Designing an antibody Fv against inosine 5-monophosphate dehydrogenase

A tyrosine near the N-terminus marks this site on inosine 5-monophosphate dehydrogenase from Planctomycetota, offering a ring for nonpolar contact and a hydroxyl for hydrogen bonding. Nothing here comes from experiment: all structures and binding effects are computed predictions.

Target sequence: MKMGLYENMRTETVGRLALRDPVVVQENATIRDAVTAMRKNKLGCAIVLDRNRVPQGLFPESELTQLLSKNSAVVNEPISKHLKKDWPTVKITDPIARVLDALESRNVRFLIVVNEDGQLAGLTGQKGLMEYVAEHFPGQVNVQRIGGNPYPVDREGA

Starting Fv: VH: QVELVQSGAEVKKPGESLKISCKGSGYLSNFQLIGWVRQAPGKGLEWMGEIWLISSETEYSPSFQGQVTISADKSISTAYLQWSSLKASDTAMYYCARIFFNTRYLAYWGQGTLVTVSS VL: DIALTQPASVSGSPGQSITISCTGTSSDIGNGMYLSWYQQHPGKAPKLMIYEASKRPSGVSNRFSGSKSGNTASLTISGLQAEDEADYYCSSYSSSLKVTVFGGGTKLTVL

Predicted complex (target, then binder):
Amino acid sequence: MKMGLYENMRTETVGRLALRDPVVVQENATIRDAVTAMRKNKLGCAIVLDRNRVPQGLFPESELTQLLSKNSAVVNEPISKHLKKDWPTVKITDPIARVLDALESRNVRFLIVVNEDGQLAGLTGQKGLMEYVAEHFPGQVNVQRIGGNPYPVDREGA
Amino acid sequence: QVELVQSGAEVKKPGESLKISCKGSGYLSNFQLIGWVRQAPGKGLEWMGEIWLISSETEYSPSFQGQVTISADKSISTAYLQWSSLKASDTAMYYCARIFFNTRYLAYWGQGTLVTVSS
Amino acid sequence: DIALTQPASVSGSPGQSITISCTGTSSDIGNGMYLSWYQQHPGKAPKLMIYEASKRPSGVSNRFSGSKSGNTASLTISGLQAEDEADYYCSSYSSSLKVTVFGGGTKLTVL
Repeated sequence: MKMGLYENMRTETVGRLALRDPVVVQENATIRDAVTAMRKNKLGCAIVLDRNRVPQGLFPESELTQLLSKNSAVVNEPISKHLKKDWPTVKITDPIARVLDALESRNVRFLIVVNEDGQLAGLTGQKGLMEYVAEHFPGQVNVQRIGGNPYPVDREGA
Repeated sequence: QVELVQSGAEVKKPGESLKISCKGSGYLSNFQLIGWVRQAPGKGLEWMGEIWLISSETEYSPSFQGQVTISADKSISTAYLQWSSLKASDTAMYYCARIFFNTRYLAYWGQGTLVTVSS
Repeated sequence: DIALTQPASVSGSPGQSITISCTGTSSDIGNGMYLSWYQQHPGKAPKLMIYEASKRPSGVSNRFSGSKSGNTASLTISGLQAEDEADYYCSSYSSSLKVTVFGGGTKLTVL
């Protein structure tokens, strides 16, 4: 029996979080392909996978904005030239506590989640953490939302 | 990025109460795990206890259990350390620090609050 | 019950390498996952120098390195400089006792 939320976060795994499905594209896609997929799903990034579904990198919407401001024809370029390759990643079997530490230390809003074979399993972030807290400790979530962001965030990854 | 800002120095008499604060900022500030560390004049660092802001769960060092109260107001991302009745031996510098959950290291420290208790 | 033992002081000359030891039980030192080192100059808050026994945070000079062997952790400072004169603390965590502990501290003097 877990004694509280702190102990749950250190002992339970990322697999207990409600993961988000990312927008995915293949390595041979263009930036146009990725933009089309991101707009359709209202998500702020695309994950680039190889043929074995191993993440090769991430293309965030902020990168698109920077590229288009310089060259509108960039949408025809291969996405492989424009990836963030060092995006923080955790395993689905890692303790949830590792998610908290990674989000803060890397100053990112979401993490890539992979299985033990390194294949994409989903995304997690602050939203997934808050949902976990709400499910197991509902009184804590109500106070957090009163003090939080006054605007809904509908383009976060996880 | 994380910043921890502590309340200002305090000069108190024995028997008085006191509550000092540590306000966190940055992304996920209400998820912060905050520890309190005491340093008496000329002495080393002593772990007092910790609180996770979002749940208000606490753990106290055995040496400080029952001697202080650690609390939080997560709506303003603030942890508190308080005494109901100060002693001269409570004279010390008090630091707060952000504890990393998985590996427990103290990556970010507040500037310290000097508490002086004298007749 | 967790206790970390450090020498009270160490000294060295500019340019030398020095090592500060931190000895505990096998359960206190463990695999080094919770083992960290802090530098404190007079009147300042402590600063993290090493975490997970040997990892160095961004912004910490590569002259600082950490290691462990058996029940002893070591902080090594190479190329000693006057600014390294400070107090140094090791720290660990007992998950079973749910307590963090600091070593007694080591005053480093640069001669």

Binder residues carry H: for the heavy chain or L: for the light chain, and residues without a prefix belong to the target. Numbering is sequential along each chain, with no antibody scheme applied.

The tyrosine is Y6, which the starting model places against CDR-H2 and CDR-H3. CDR-H1 covers a hydrophobic surface including L100, L103 and M130, while CDR-H3 also meets the charged R10, D101 and E104. Each design makes a replacement in the working design, the best sequence so far.

1. Problem: What does H:Y27->D do in CDR-H1? Solution: It underperforms in silico, and the starting sequence remains the working design. The tyrosine rests against R109 and Q126, which aspartate hardly reaches. A negative charge might seem suited to an arginine neighbour, but this short side chain apparently cannot make up for the ring.

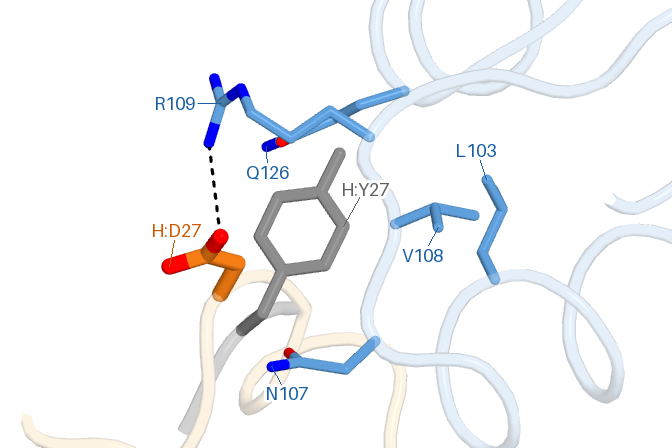
H:Y27->D near R109 and Q126, with the old side chain gray, the new one orange and target residues blue. These views use one predicted model apiece and draw its polar contacts as dashes; the discussion ignores those that don't recur across predictions.

2. Problem: How does H:S55->F fare in CDR-H2? Solution: The calculation disfavors it, so serine stays. Phenylalanine keeps the contact with L5 and adds Q140, but H:E57 loses its contact with G4 and its hydrogen bond to the L5 backbone, and H:F31 leaves V133. The bulky ring may shift the surrounding fit.

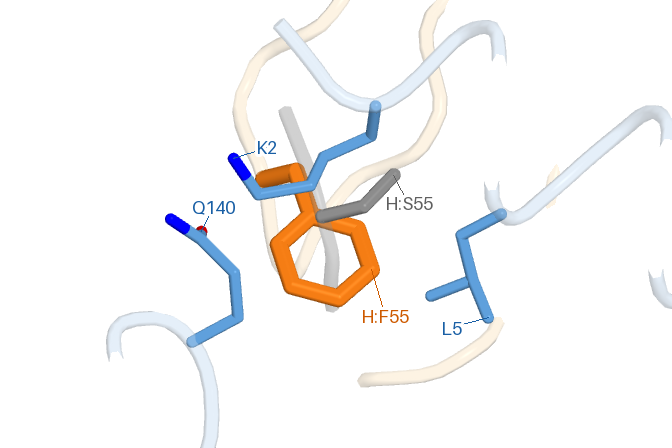
H:S55->F beside K2, L5 and Q140.

3. Problem: What follows from H:Y108->D in CDR-H3? Solution: The ranking is essentially unchanged, and the replacement is not kept. Neither side chain makes lasting contact with the target, which probably explains why such different chemistry is tolerated.

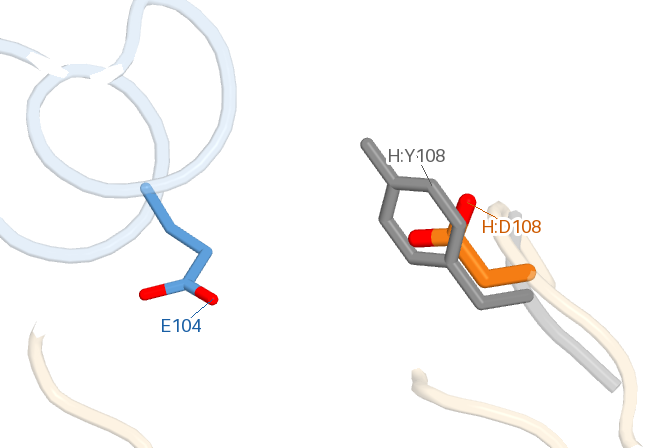
H:Y108->D shown with E104.

4. Problem: Where does H:E57->S, in CDR-H2, leave the design? Solution: It ranks worse and is dropped. Glutamate lies against G4, L5 and Y6 and hydrogen bonds to the backbone of L5 and Y6. These residues begin a helix, where free backbone NH groups often suit a carboxylate. The serine design cannot be placed reliably on the target, so losing this anchor is only a plausible explanation.

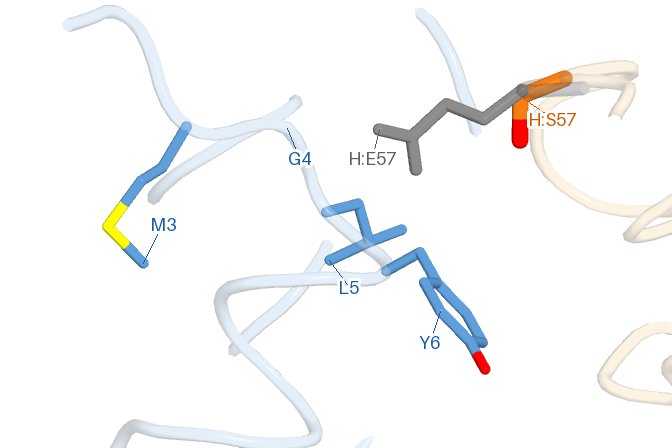
H:E57->S with G4, L5 and Y6.

5. Problem: What is the effect of H:F100->Y in CDR-H3? Solution: The calculation shows no real preference, and phenylalanine stays. Either ring lies against D101 and S105, and the added hydroxyl gains no hydrogen bond to the target.

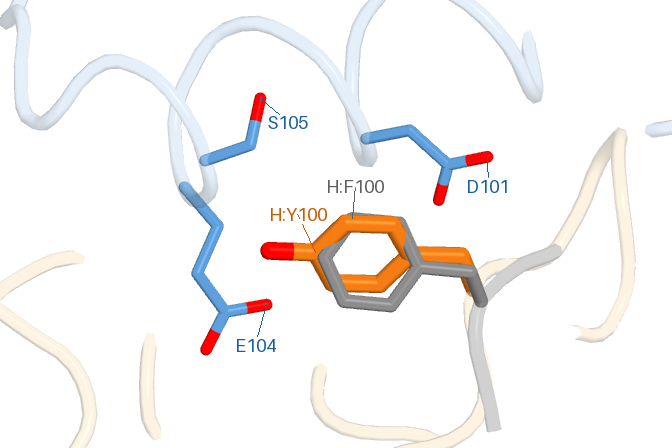
H:F100->Y near D101, E104 and S105.

6. Problem: How does H:E59->F in CDR-H2 compare? Solution: It outperforms the working design in silico and takes its place. Glutamate has no stable partner on the target, whereas phenylalanine settles against Y6. Elsewhere, H:N102 gains contact with A97 and R98, and H:Y27 loses Q126. The benefit could come from aromatic packing, removal of the charge, or both.

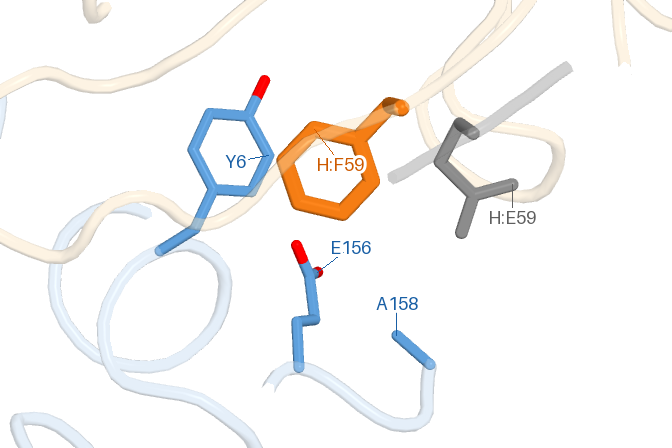
H:E59->F with Y6, E156 and A158.

7. Problem: What happens with H:E57->R in CDR-H2? Solution: The design ranks far worse and is discarded. Arginine forms a salt bridge with E7 but gives up glutamate's packing on G4, L5 and Y6, along with its backbone hydrogen bonds. An arginine side chain cannot accept bonds from NH groups, and the new charge pair seems a poor substitute.

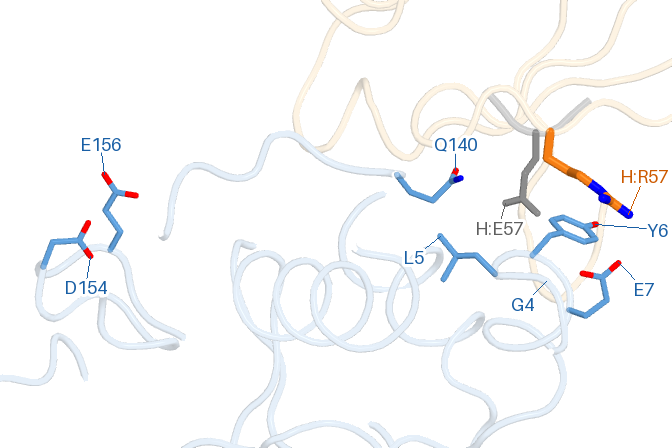
H:E57->R with G4, L5, Y6 and E7.

8. Problem: What does H:F59->M change in CDR-H2? Solution: It ranks about level, so the working design keeps phenylalanine. Methionine lacks the ring's steady contact with Y6, while contacts elsewhere come and go. This suggests that the gain in design 6 owes something to removing glutamate and does not require an aromatic ring.

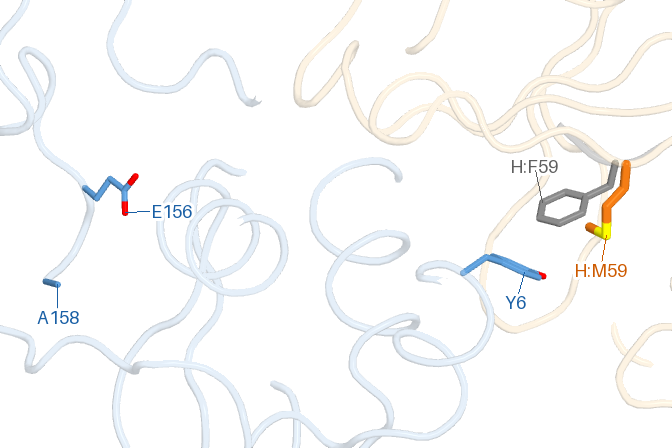
H:F59->M with Y6, E156 and A158.

9. Problem: How does CDR-H3 respond to H:F100->H? Solution: This replacement is disfavored by the calculation and set aside. Histidine hydrogen bonds to D101 but loses phenylalanine's packing against D101 and S105. The backbone of H:F101 also loses its bond to D101, so the smaller, polar ring appears to trade hydrogen bonds while covering less surface.

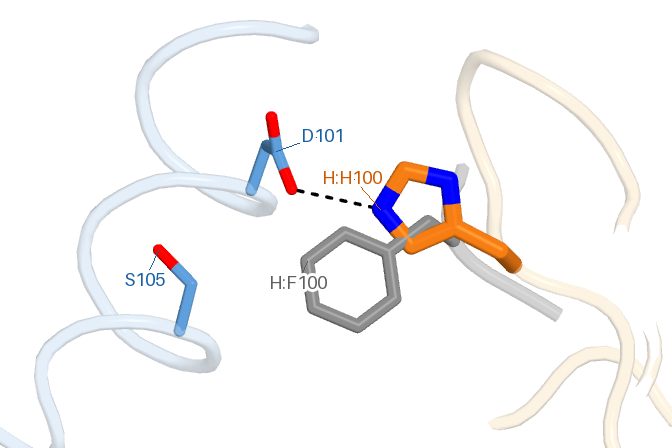
H:F100->H beside D101 and S105.

10. Problem: What comes of L:Y34->E in CDR-L1? Solution: It underperforms in silico, and tyrosine is retained. A hydrogen bond to R10 becomes a salt bridge, and H:N102 loses touch with R98. These contacts do not clearly explain the result, though stripping water from a carboxylate may cost more than the bridge returns.

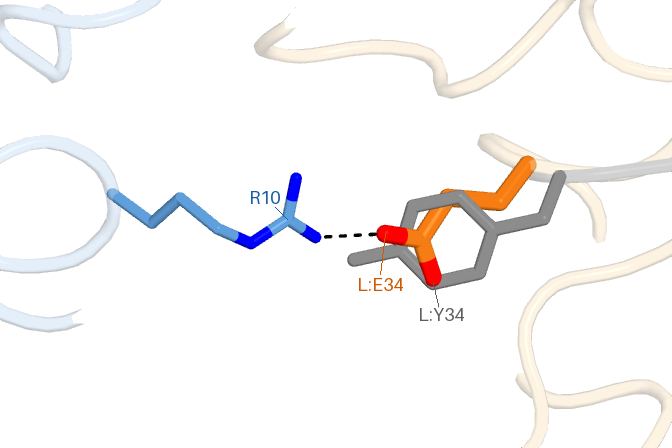
L:Y34->E beside R10.

11. Problem: How does H:F101->S fare in CDR-H3? Solution: It ranks worse and is not carried forward. Phenylalanine nestles among Y6, M9, R10, A97 and L100. Serine preserves the backbone hydrogen bonds to R10 and D101 but none of that packing, so this pocket probably needs nonpolar bulk.

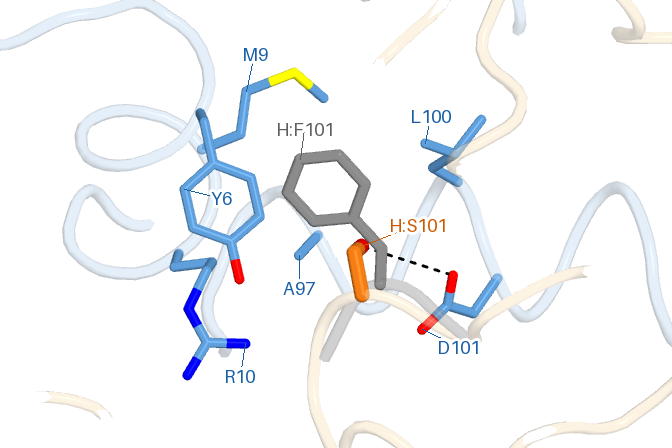
H:F101->S among Y6, M9, R10, A97, L100 and D101.

12. Problem: What does H:S55->K do in CDR-H2? Solution: The calculation disfavors it, leaving the working design as it is. Lysine contacts Q140 instead of L5, and H:E57 loses its hydrogen bonds to the backbone of L5 and Y6. As with phenylalanine, a large side chain here seems to unsettle its neighbours.

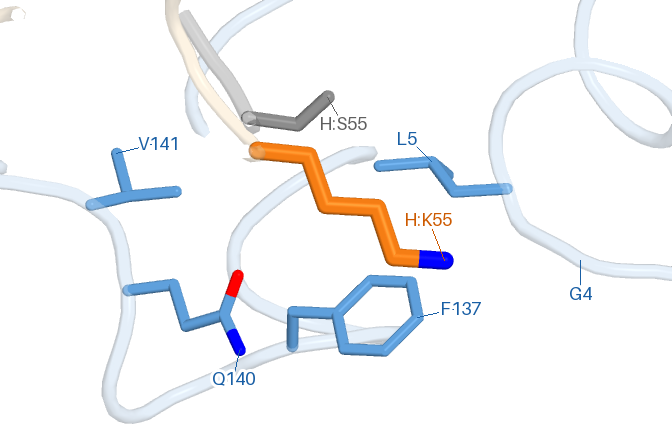
H:S55->K with G4, L5 and Q140.

13. Problem: And H:S55->D, at the same position? Solution: The result is roughly a tie, and serine stays. Aspartate only grazes L5, and H:E57 loses packing and its bond to L5, though its bond to the Y6 backbone survives. Size may matter more than charge here. The lost L5 bond, tolerated in this design, is unlikely to explain design 2 alone.

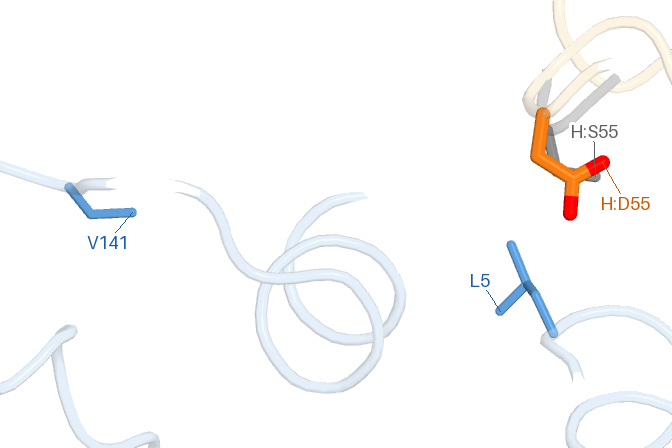
H:S55->D with L5 and V141.

14. Problem: What is the effect of H:F101->L in CDR-H3? Solution: It is favored by the calculation and becomes the working design. Leucine touches the same pocket residues as phenylalanine and keeps the backbone bonds to R10 and D101. R10 gains hydrogen bonds with L:S95 and the H:N102 backbone, while H:L33 loses Y6. A compact hydrophobic side chain may fill the pocket while letting nearby loops settle more closely.

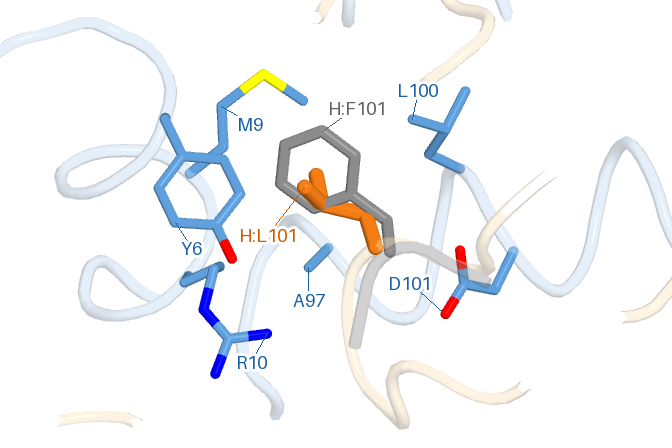
H:F101->L among Y6, M9, R10, A97, L100 and D101.

15. Problem: How does H:N102->F in CDR-H3 compare? Solution: It performs about equally in silico, so asparagine remains. Both residues touch A97 and R98 and bond to R10 and D101 through their backbone, which probably makes the side chain easier to exchange. The ring also reaches P95, but L:S95 loses its bond to R10.

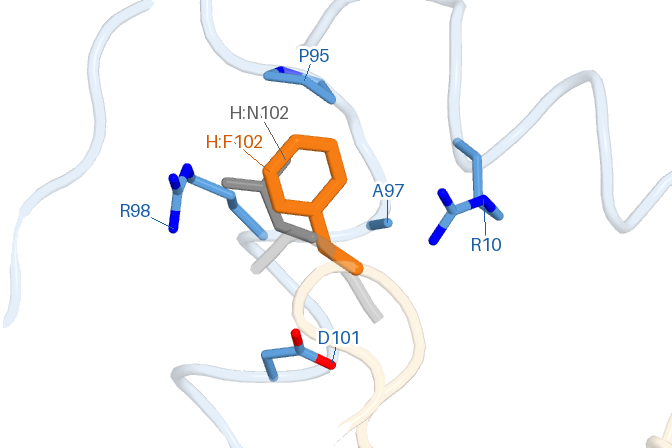
H:N102->F with R10, P95, A97, R98 and D101.

16. Problem: What happens with H:F100->R in CDR-H3? Solution: It ranks better and is adopted as the working design. Arginine keeps the packing on D101 and S105 and extends to E104, forming a salt bridge. The H:T103 backbone also gains a bond to D101, while H:V2 leaves E104. Unlike histidine, arginine seems able to cover the ring's surface while complementing this acidic patch.

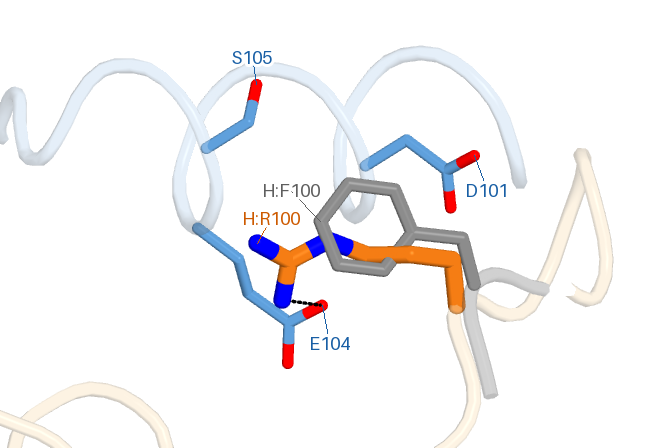
H:F100->R beside D101, E104 and S105.

The best design overall is H:E59->F + H:F100->R + H:F101->L. It ranks far better than the start, and its interface is predicted with confidence.

Final Fv: VH: QVELVQSGAEVKKPGESLKISCKGSGYLSNFQLIGWVRQAPGKGLEWMGEIWLISSETFYSPSFQGQVTISADKSISTAYLQWSSLKASDTAMYYCARIRLNTRYLAYWGQGTLVTVSS VL: DIALTQPASVSGSPGQSITISCTGTSSDIGNGMYLSWYQQHPGKAPKLMIYEASKRPSGVSNRFSGSKSGNTASLTISGLQAEDEADYYCSSYSSSLKVTVFGGGTKLTVL

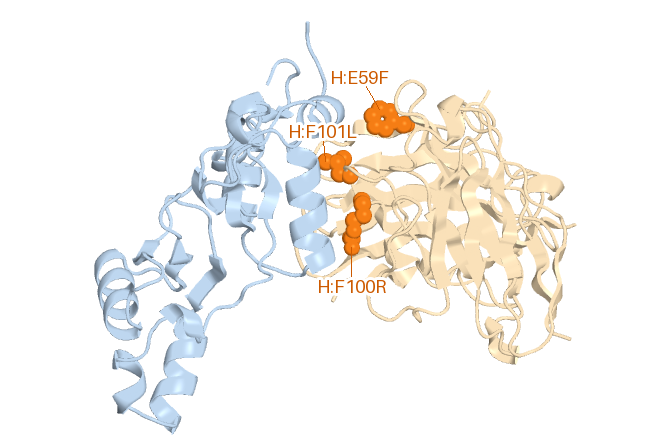
The whole final complex, with the target pale blue, the binder pale orange and the side chains that differ from the start as orange spheres.

What does this target want from a binder? At the start of the helix bearing Y6, the predictions favor glutamate at H:57 to bond with the backbone, a small residue at H:55, and phenylalanine or methionine over glutamate at H:59. In CDR-H3, they favor a hydrophobic side chain at H:101, with leucine ahead of phenylalanine, and arginine at H:100 to join H:R98 in pairing with E104. The backbone of H:101 and H:102 holds R10 and D101. H:L28, H:F31, H:W52 and H:I54 cover the modelled hydrophobic surface, although no replacement tests them.

The predictions argue against serine and especially arginine at H:57, bulk at H:55, histidine at H:100, serine at H:101, and acidic replacements for H:Y27 or L:Y34. In these designs, a side chain's new salt bridge is favored when it adds to the contacts already made at that position, and disfavored when it takes their place.